# Shaping a nanobody against a PriB/PriC domain protein

The starting design is a 126-residue nanobody that sits across a helix and a neighbouring strand of its target, a primosomal replication protein PriB/PriC domain protein from Alteromonadales. The structures and binding effects here are all computed estimates that experiments would need to confirm.

Target sequence: MTKTQCQQMIDAYFQAELDVLDGKQTTINGKTMTTEDLAEIRAGRLEWERRINAFSRPQGGIKLASFN

Starting design: QVQLVESGGGLVQPGGSLRLSCVASGFTGDPFSSWYMGWFRQAPGKEREGLSRISGVGPSITSYSDSVKGRFTISRDNAKNTVYLQMNSLKPEDTAVYYCARLTRFSLSESDVDYWGQGTQVTVSS

Modelled complex:
């Protein structure tokens, strides 16, 4: 999975949250999402944000920490 | 070059159902499974409108316009490079040319489309 694909999922979850708040029919894995599901939608976005951060880890360990 | 080919259109009575297919080919480095995909339609004398969109990798996220919600379902089969639109409870107002599209952003705006299919005609008439 590429960094670009992770960003695409972050964007899709963000738009899903906006669509639910706007009253549009929105599903995640076939489940219709309502305003009661906003915490679940945000959690999905944060999961993908965590995945994208793995691409930013320095090569060779904690070189940035030792640089500081 | 990306190519999108729709099929499954035709004549159907009000209240009927159709399933549209859109087969993709001509990949540009990213696999089909990563693409945002959508369906649009254009009725005679009207502007093209976005109907539905589906996300790529990860959990499947879909959204529907108010005009089709509860009646249409978008899905994909990444093994076949195909996106579907299941259309139920069809009305005469659904008569249009239906287009498959690849989206550059996860939206229902045609300004976010980089590749269009050729279109398939759907006619709902008694």
């Amino acid at each position: 999975m590429t960094k670009t694909q992770c960003q695409q999922m972050i964007d899709a979850y963000f738009q899903a949250e906006l669509d639910v708040l706007d009253g549009k029919q929105t599903t995640i894995n076939g489940k219709t999402m309502t305003t009661e599901d906003l915490a679940e939608i945000r959690a999905g976005r944060l999961e993908w944000e965590r995945r994208i951060n793995a691409f930013s880890r320095p090569q060779g360990g904690i070189k940035l920490a030792s640089f500081n | 070059q990306v190519q999108l080919v729709e099929s499954g259109g035709g004549l159907v009575q009000p209240g009927g159902s159709l399933r549209l297919s859109c087969v993709a080919s001509g990949f540009t480095g990213d696999p089909f499974s990563s693409w945002y995909m959508g369906w649009f339609r254009q009725a005679p004398g009207k502007e093209r409108e976005g109907l539905s969109r589906i996300s790529g990798v990860g959990p499947s996220i879909t959204s529907y316009s108010d005009s089709v919600k509860g009646r249409f379902t978008i899905s994909r089969d990444n093994a076949k490079n195909t996106v579907y639109l299941q259309m139920n409870s069809l009305k005469p107002e659904d008569t249009a040319v239906y287009y498959c599209a690849r989206l550059t952003r996860f939206s229902l705006s045609e300004s976010d489309v980089d590749y269009w299919g050729q279109g398939t005609q759907v006619t709902v008439s008694s």

Numbering runs sequentially along each chain, without an antibody scheme. Along the strand, binder Ser60, Thr62 and Tyr64 pair backbone to backbone with target Asn29, Thr27 and Gln25. Binder Ile61 nestles against target Ala12, Tyr13 and Ile28.

All three binding loops reach the helix. Tyr36 in CDR1 meets target Gln8, Arg53 in CDR2 forms a salt bridge with target Asp19, and Phe106 in CDR3 rests on target Ala12 and Gln15. Each mutation is made in the best binder so far, called the template.

## CDR2 and the target's strand

Problem: How does S55N compare with the starting design?

Solution: It is predicted to bind better and becomes the template. In CDR2, Ser55 only grazes target Ala12, while the longer asparagine also brushes Met9. Binder Ser34 gains a backbone hydrogen bond to target Gln8, and binder Pro59 replaces Val57 against target Met9. The benefit may therefore come from how the loops settle.

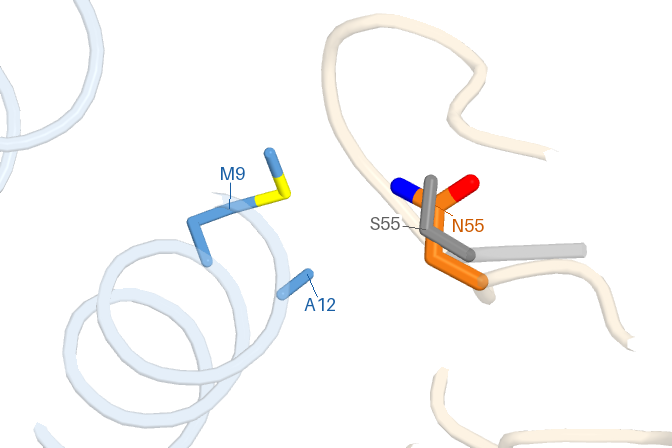
S55N beside target Met9 and Ala12, with the old side chain gray, the new one orange and target residues blue. Only one of the repeated predictions is pictured each time, with dashes for its possible hydrogen bonds; the text follows the consensus of the predictions, so the two can differ.

Problem: Does T62H improve the fit at the interface?

Solution: No, predicted binding is far worse, and the template stays. Binder Thr62 pairs backbones with target Thr27 and adds a side-chain hydrogen bond. With histidine, the complex cannot be modelled reliably. Threonine's branched shape generally suits strands, which may be part of the reason.

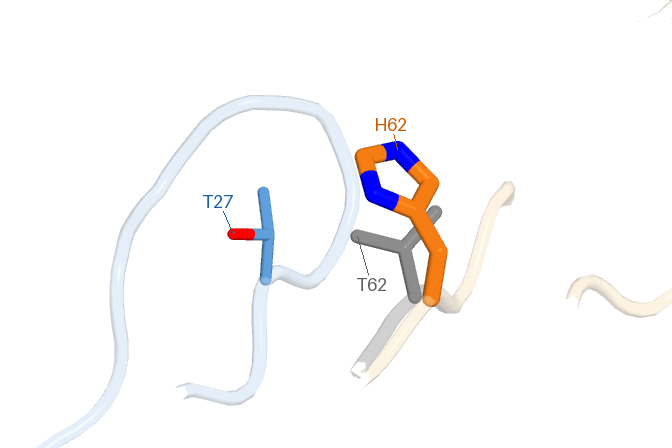
T62H beside target Thr27.

Problem: Would you expect S60R to help the binder engage the target?

Solution: No, modelled engagement seems unaffected, so serine stays. Arginine keeps this CDR2 position's hydrogen bonds to target Asn29, which use the binder's backbone. Binder Val57 loses contact with target Met1, at no apparent net cost.

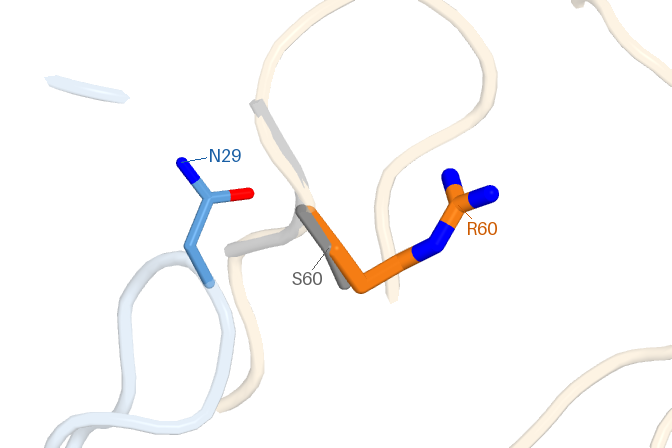
S60R next to target Asn29.

## CDR3 on the helix, CDR2 at the strand's end

Problem: How does binding shift, if at all, with F106L?

Solution: Predicted binding shifts downward, and phenylalanine stays. Its ring spans target Ala12 and Gln15, whereas leucine reaches only Ala12. Packing also disappears between binder Arg53 and target Gln15, and between binder Val57 and target Met1. The smaller side chain probably covers too little of the helix.

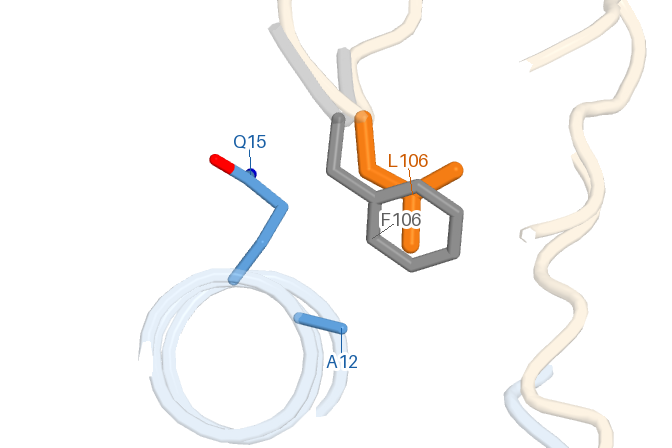
F106L with target Ala12 and Gln15.

Problem: True or false: S60G would cost the binder some binding?

Solution: True, the prediction is weaker binding, so the mutation is dropped. Glycine keeps the backbone pairing with target Asn29 but loses serine's additional backbone hydrogen bond to it. Since arginine is tolerated here, glycine's flexibility may be the trouble, loosening a segment that must align with the target.

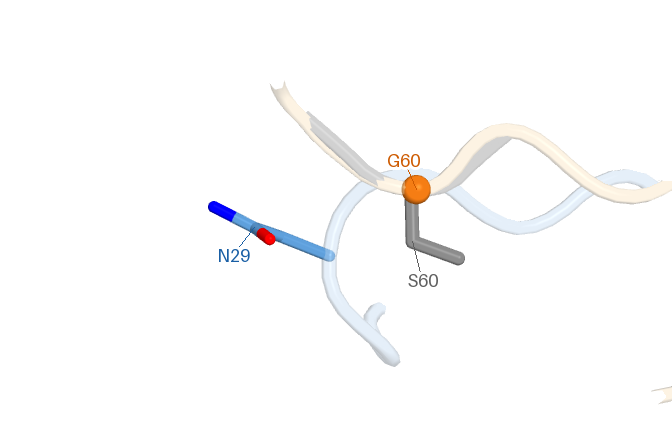
S60G alongside target Asn29.

## CDR1 and CDR2 near the start of the helix

Problem: How does S34N measure up against the template?

Solution: It is predicted to outperform the template and is carried forward with S55N. In CDR1, Ser34 offers just a backbone hydrogen bond to target Gln8. Asparagine keeps that while also touching and hydrogen bonding to target Gln5. Amides both donate and accept hydrogen bonds, plausibly making asparagine a good partner for glutamine.

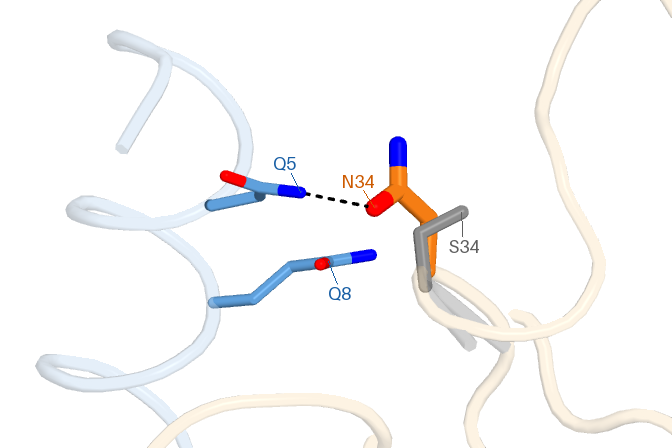
S34N with target Gln5 and Gln8.

Problem: Does N34H make the binder more complementary to the target?

Solution: No, computed binding worsens, and asparagine stays. Histidine makes the same kinds of contact with target Gln5 and Gln8, so the contacts do not explain the decline.

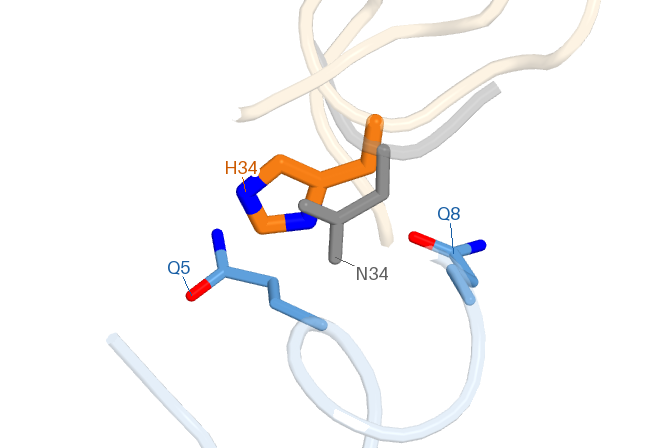
N34H with target Gln5 and Gln8.

Problem: Should G58P help the binder hold the target?

Solution: Yes, it is predicted to help, and it joins the template. Glycine and proline alike only skim target Met9, and binder Ser60 even loses its additional backbone hydrogen bond to target Asn29. No new contact accounts for the gain. Proline restricts backbone motion, so it may steady CDR2 in a useful shape.

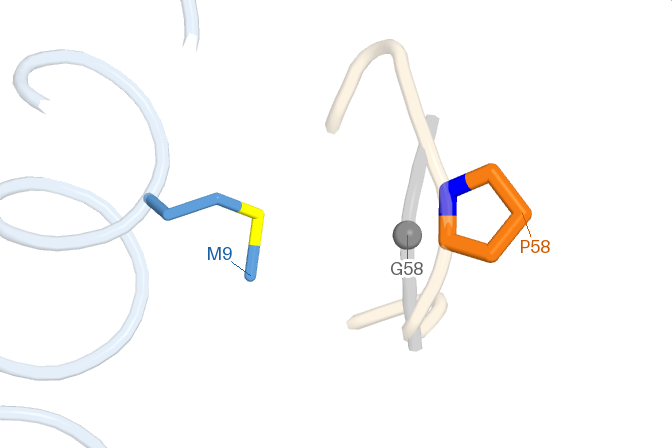
G58P near target Met9.

Problem: Which way, if any, does N55W move binding?

Solution: Predicted binding falls steeply, so the template is unchanged. Binder Asn55 lies lightly against target Met9 and Ala12, and the tryptophan design yields no trustworthy arrangement of the complex. Serine and asparagine are both accommodated, suggesting that there is too little room for a large ring system.

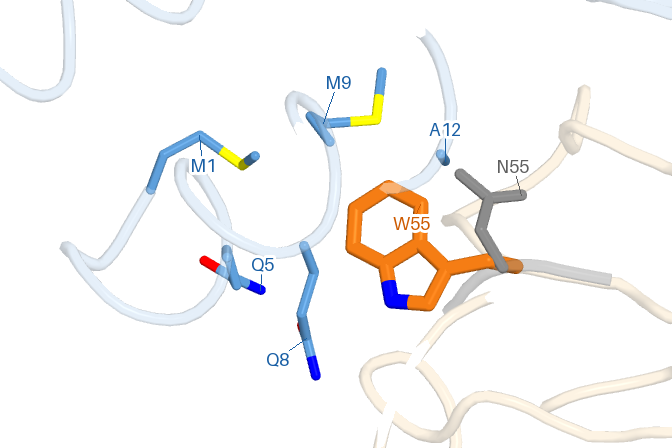
N55W among target Met1, Gln5, Gln8, Met9 and Ala12.

Problem: Is it true that Y36S would give up some binding?

Solution: Yes, modelled binding weakens, and tyrosine is kept. Binder Tyr36 lies against target Gln8 and hydrogen bonds to its backbone, while serine hardly reaches it. Both carry a hydroxyl, but tyrosine's ring probably supplies the necessary length and surface. Renewed contact between binder Val57 and target Met9 does not compensate.

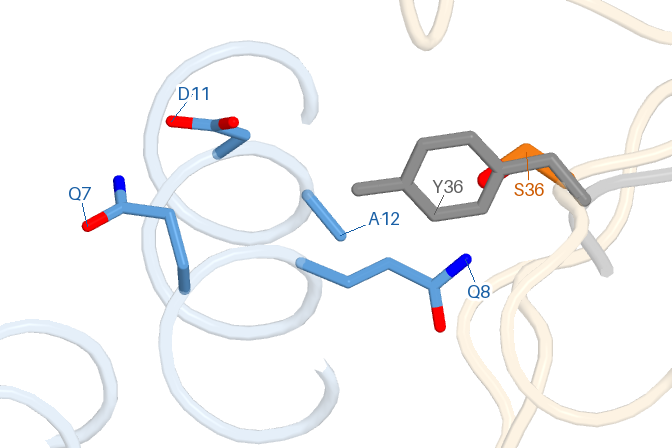
Y36S with target Gln7, Gln8, Asp11 and Ala12.

## Polar contacts on strand and helix

Problem: How does T62H compare now that the template includes S34N and G58P?

Solution: It is predicted to underperform and is again set aside. This time the contacts can be read: histidine keeps the backbone pairing with target Thr27 and leans against that residue, but threonine's side-chain hydrogen bond is gone. Packing appears to be a poor substitute for that bond.

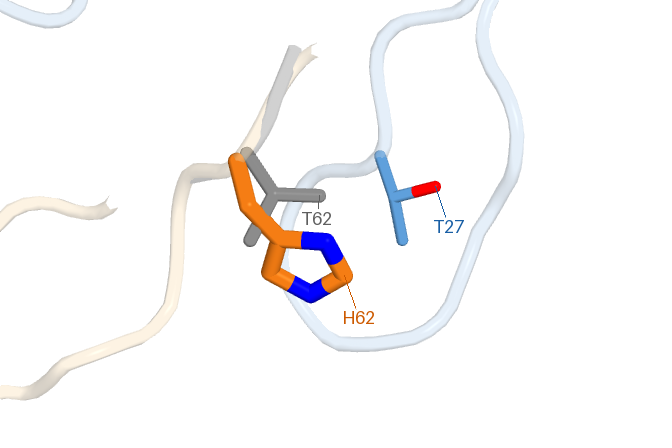
T62H next to target Thr27.

Problem: Does the reversal N34S improve the interface?

Solution: No, predicted binding is about the same, and asparagine remains. In this template, binder Asn34 hydrogen bonds to target Gln5 without packing against it. Serine now makes that bond too, and keeps the backbone bond to target Gln8. Asparagine's earlier advantage seems to depend on the surrounding loops.

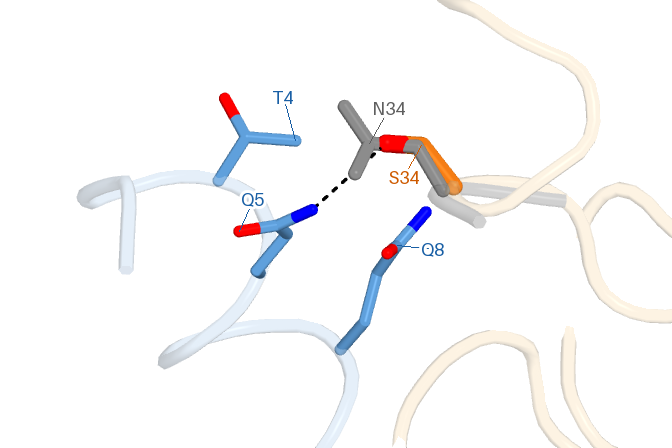
N34S near target Thr4, Gln5 and Gln8.

## Along the helix face

Problem: Would you expect F106K to aid engagement?

Solution: No, it is predicted to hinder engagement severely and is discarded. Lysine lies against target Asp11 and Gln15 but gives up phenylalanine's contact with target Ala12. Despite the opposite charges, no salt bridge to Asp11 appears. Leucine keeps the Ala12 contact and suffers less, suggesting that hydrophobic cover there matters.

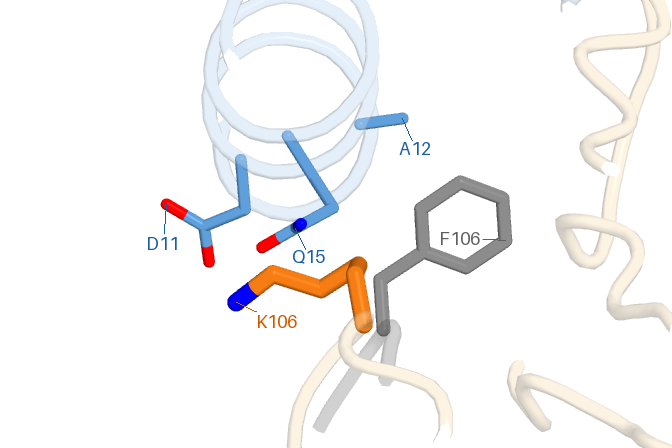
F106K with target Asp11, Ala12 and Gln15.

Problem: What shift in binding, if any, comes with G56H?

Solution: Computed binding shifts upward, and this design becomes the template. In CDR2, Gly56 has no lasting contact with the target. Histidine settles against target Gln5, Gln8 and Met9 and hydrogen bonds to the backbone of Gln5. Binder Ser33 also gains a backbone hydrogen bond to that glutamine. The ring probably fills previously unused space.

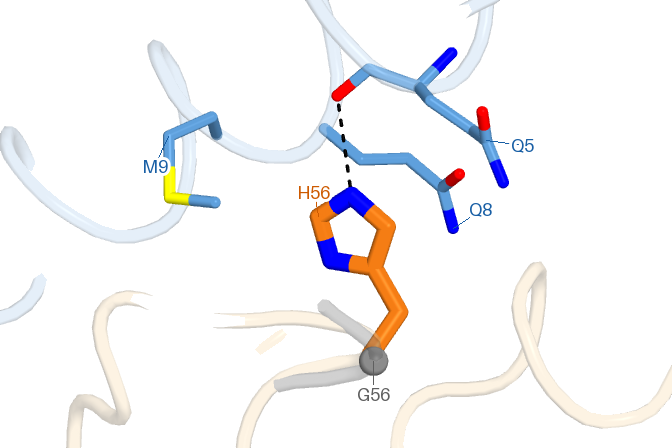
G56H beside target Gln5, Gln8 and Met9.

Problem: True or false: P59Y would sacrifice some binding?

Solution: True, and the predicted loss is large, so proline stays. Binder Pro59 rests on target Met9, but with tyrosine the binder cannot be placed with confidence. Crowding or a changed CDR2 shape could be responsible, though there are no reliable contacts to tell us.

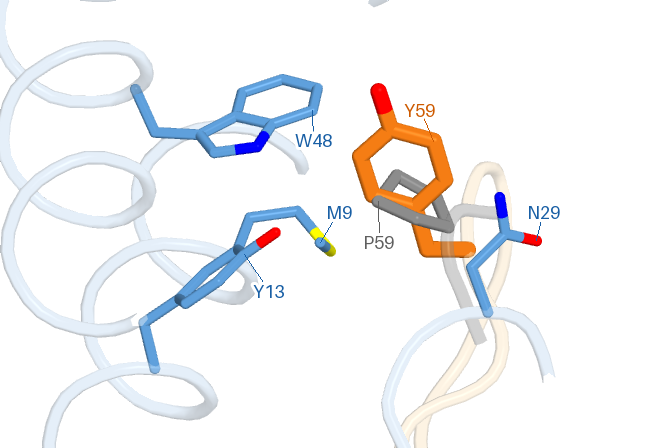
P59Y among target Met9, Tyr13, Asn29 and Trp48.

Problem: How does Y36H fare against the template?

Solution: It is predicted to bind far worse and is not adopted. Histidine preserves tyrosine's contacts with target Gln8 and adds hydrogen bonds to Gln8 and Asp11. Binder Ser60 and Phe106 gain backbone hydrogen bonds to target Asn29 and Asp11, respectively, while binder Leu108 loses its packing against target Lys24. These contacts do not readily explain so large a drop. One possibility is that the new bonds fail to repay the cost of removing water from polar groups.

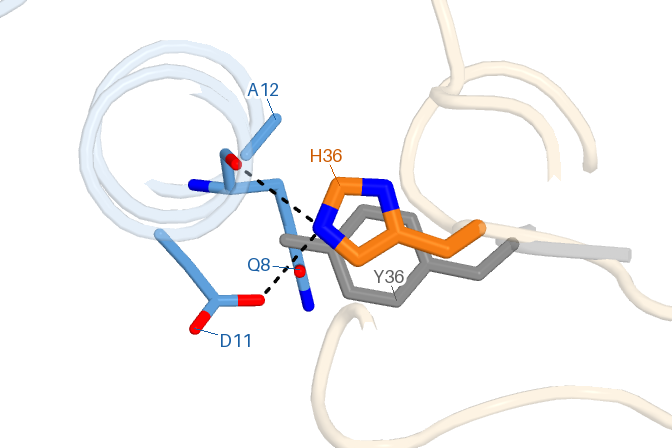
Y36H with target Gln8, Asp11 and Ala12.

## The whole interface

The best design combines S34N, S55N, G56H and G58P. It is predicted to bind far better than the starting design, and its interface is modelled with confidence.

Final design: QVQLVESGGGLVQPGGSLRLSCVASGFTGDPFSNWYMGWFRQAPGKEREGLSRINHVPPSITSYSDSVKGRFTISRDNAKNTVYLQMNSLKPEDTAVYYCARLTRFSLSESDVDYWGQGTQVTVSS

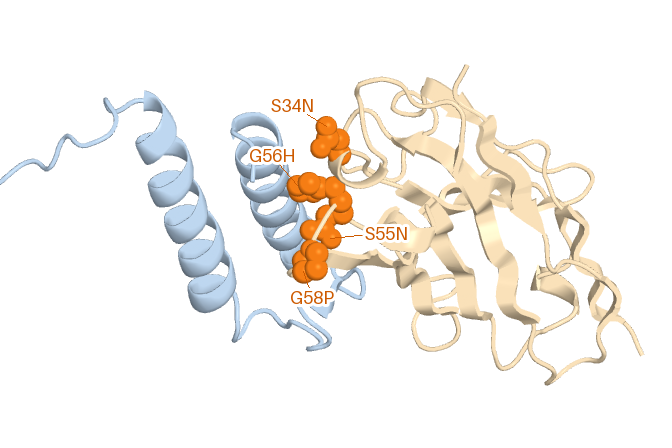
The final complex, with the target pale blue, the binder pale orange and side chains that differ from the start as orange spheres.

The predictions favor a binder that holds strand and helix together. Binder Ser60, Thr62 and Tyr64 supply the backbone pairing, with threonine preferred over histidine at 62 and serine or arginine accepted at 60. The hydrophobic contacts of binder Ile61 and the salt bridge from binder Arg53 to target Asp19 persist, although no mutation tests them.

On the helix, the predictions favor aromatic side chains: binder Tyr36 on target Gln8, binder Phe106 across target Ala12 and Gln15, and binder His56 against target Gln5, Gln8 and Met9. Around these, they favor asparagine at binder position 55, asparagine or serine at 34, and proline at 58 and 59.

In the binder, they argue against bulky rings at 55 and 59, glycine at 60, histidine at 34, serine or histidine at 36, and leucine or lysine at 106, even where the replacement offers extra hydrogen bonds or a seemingly complementary charge.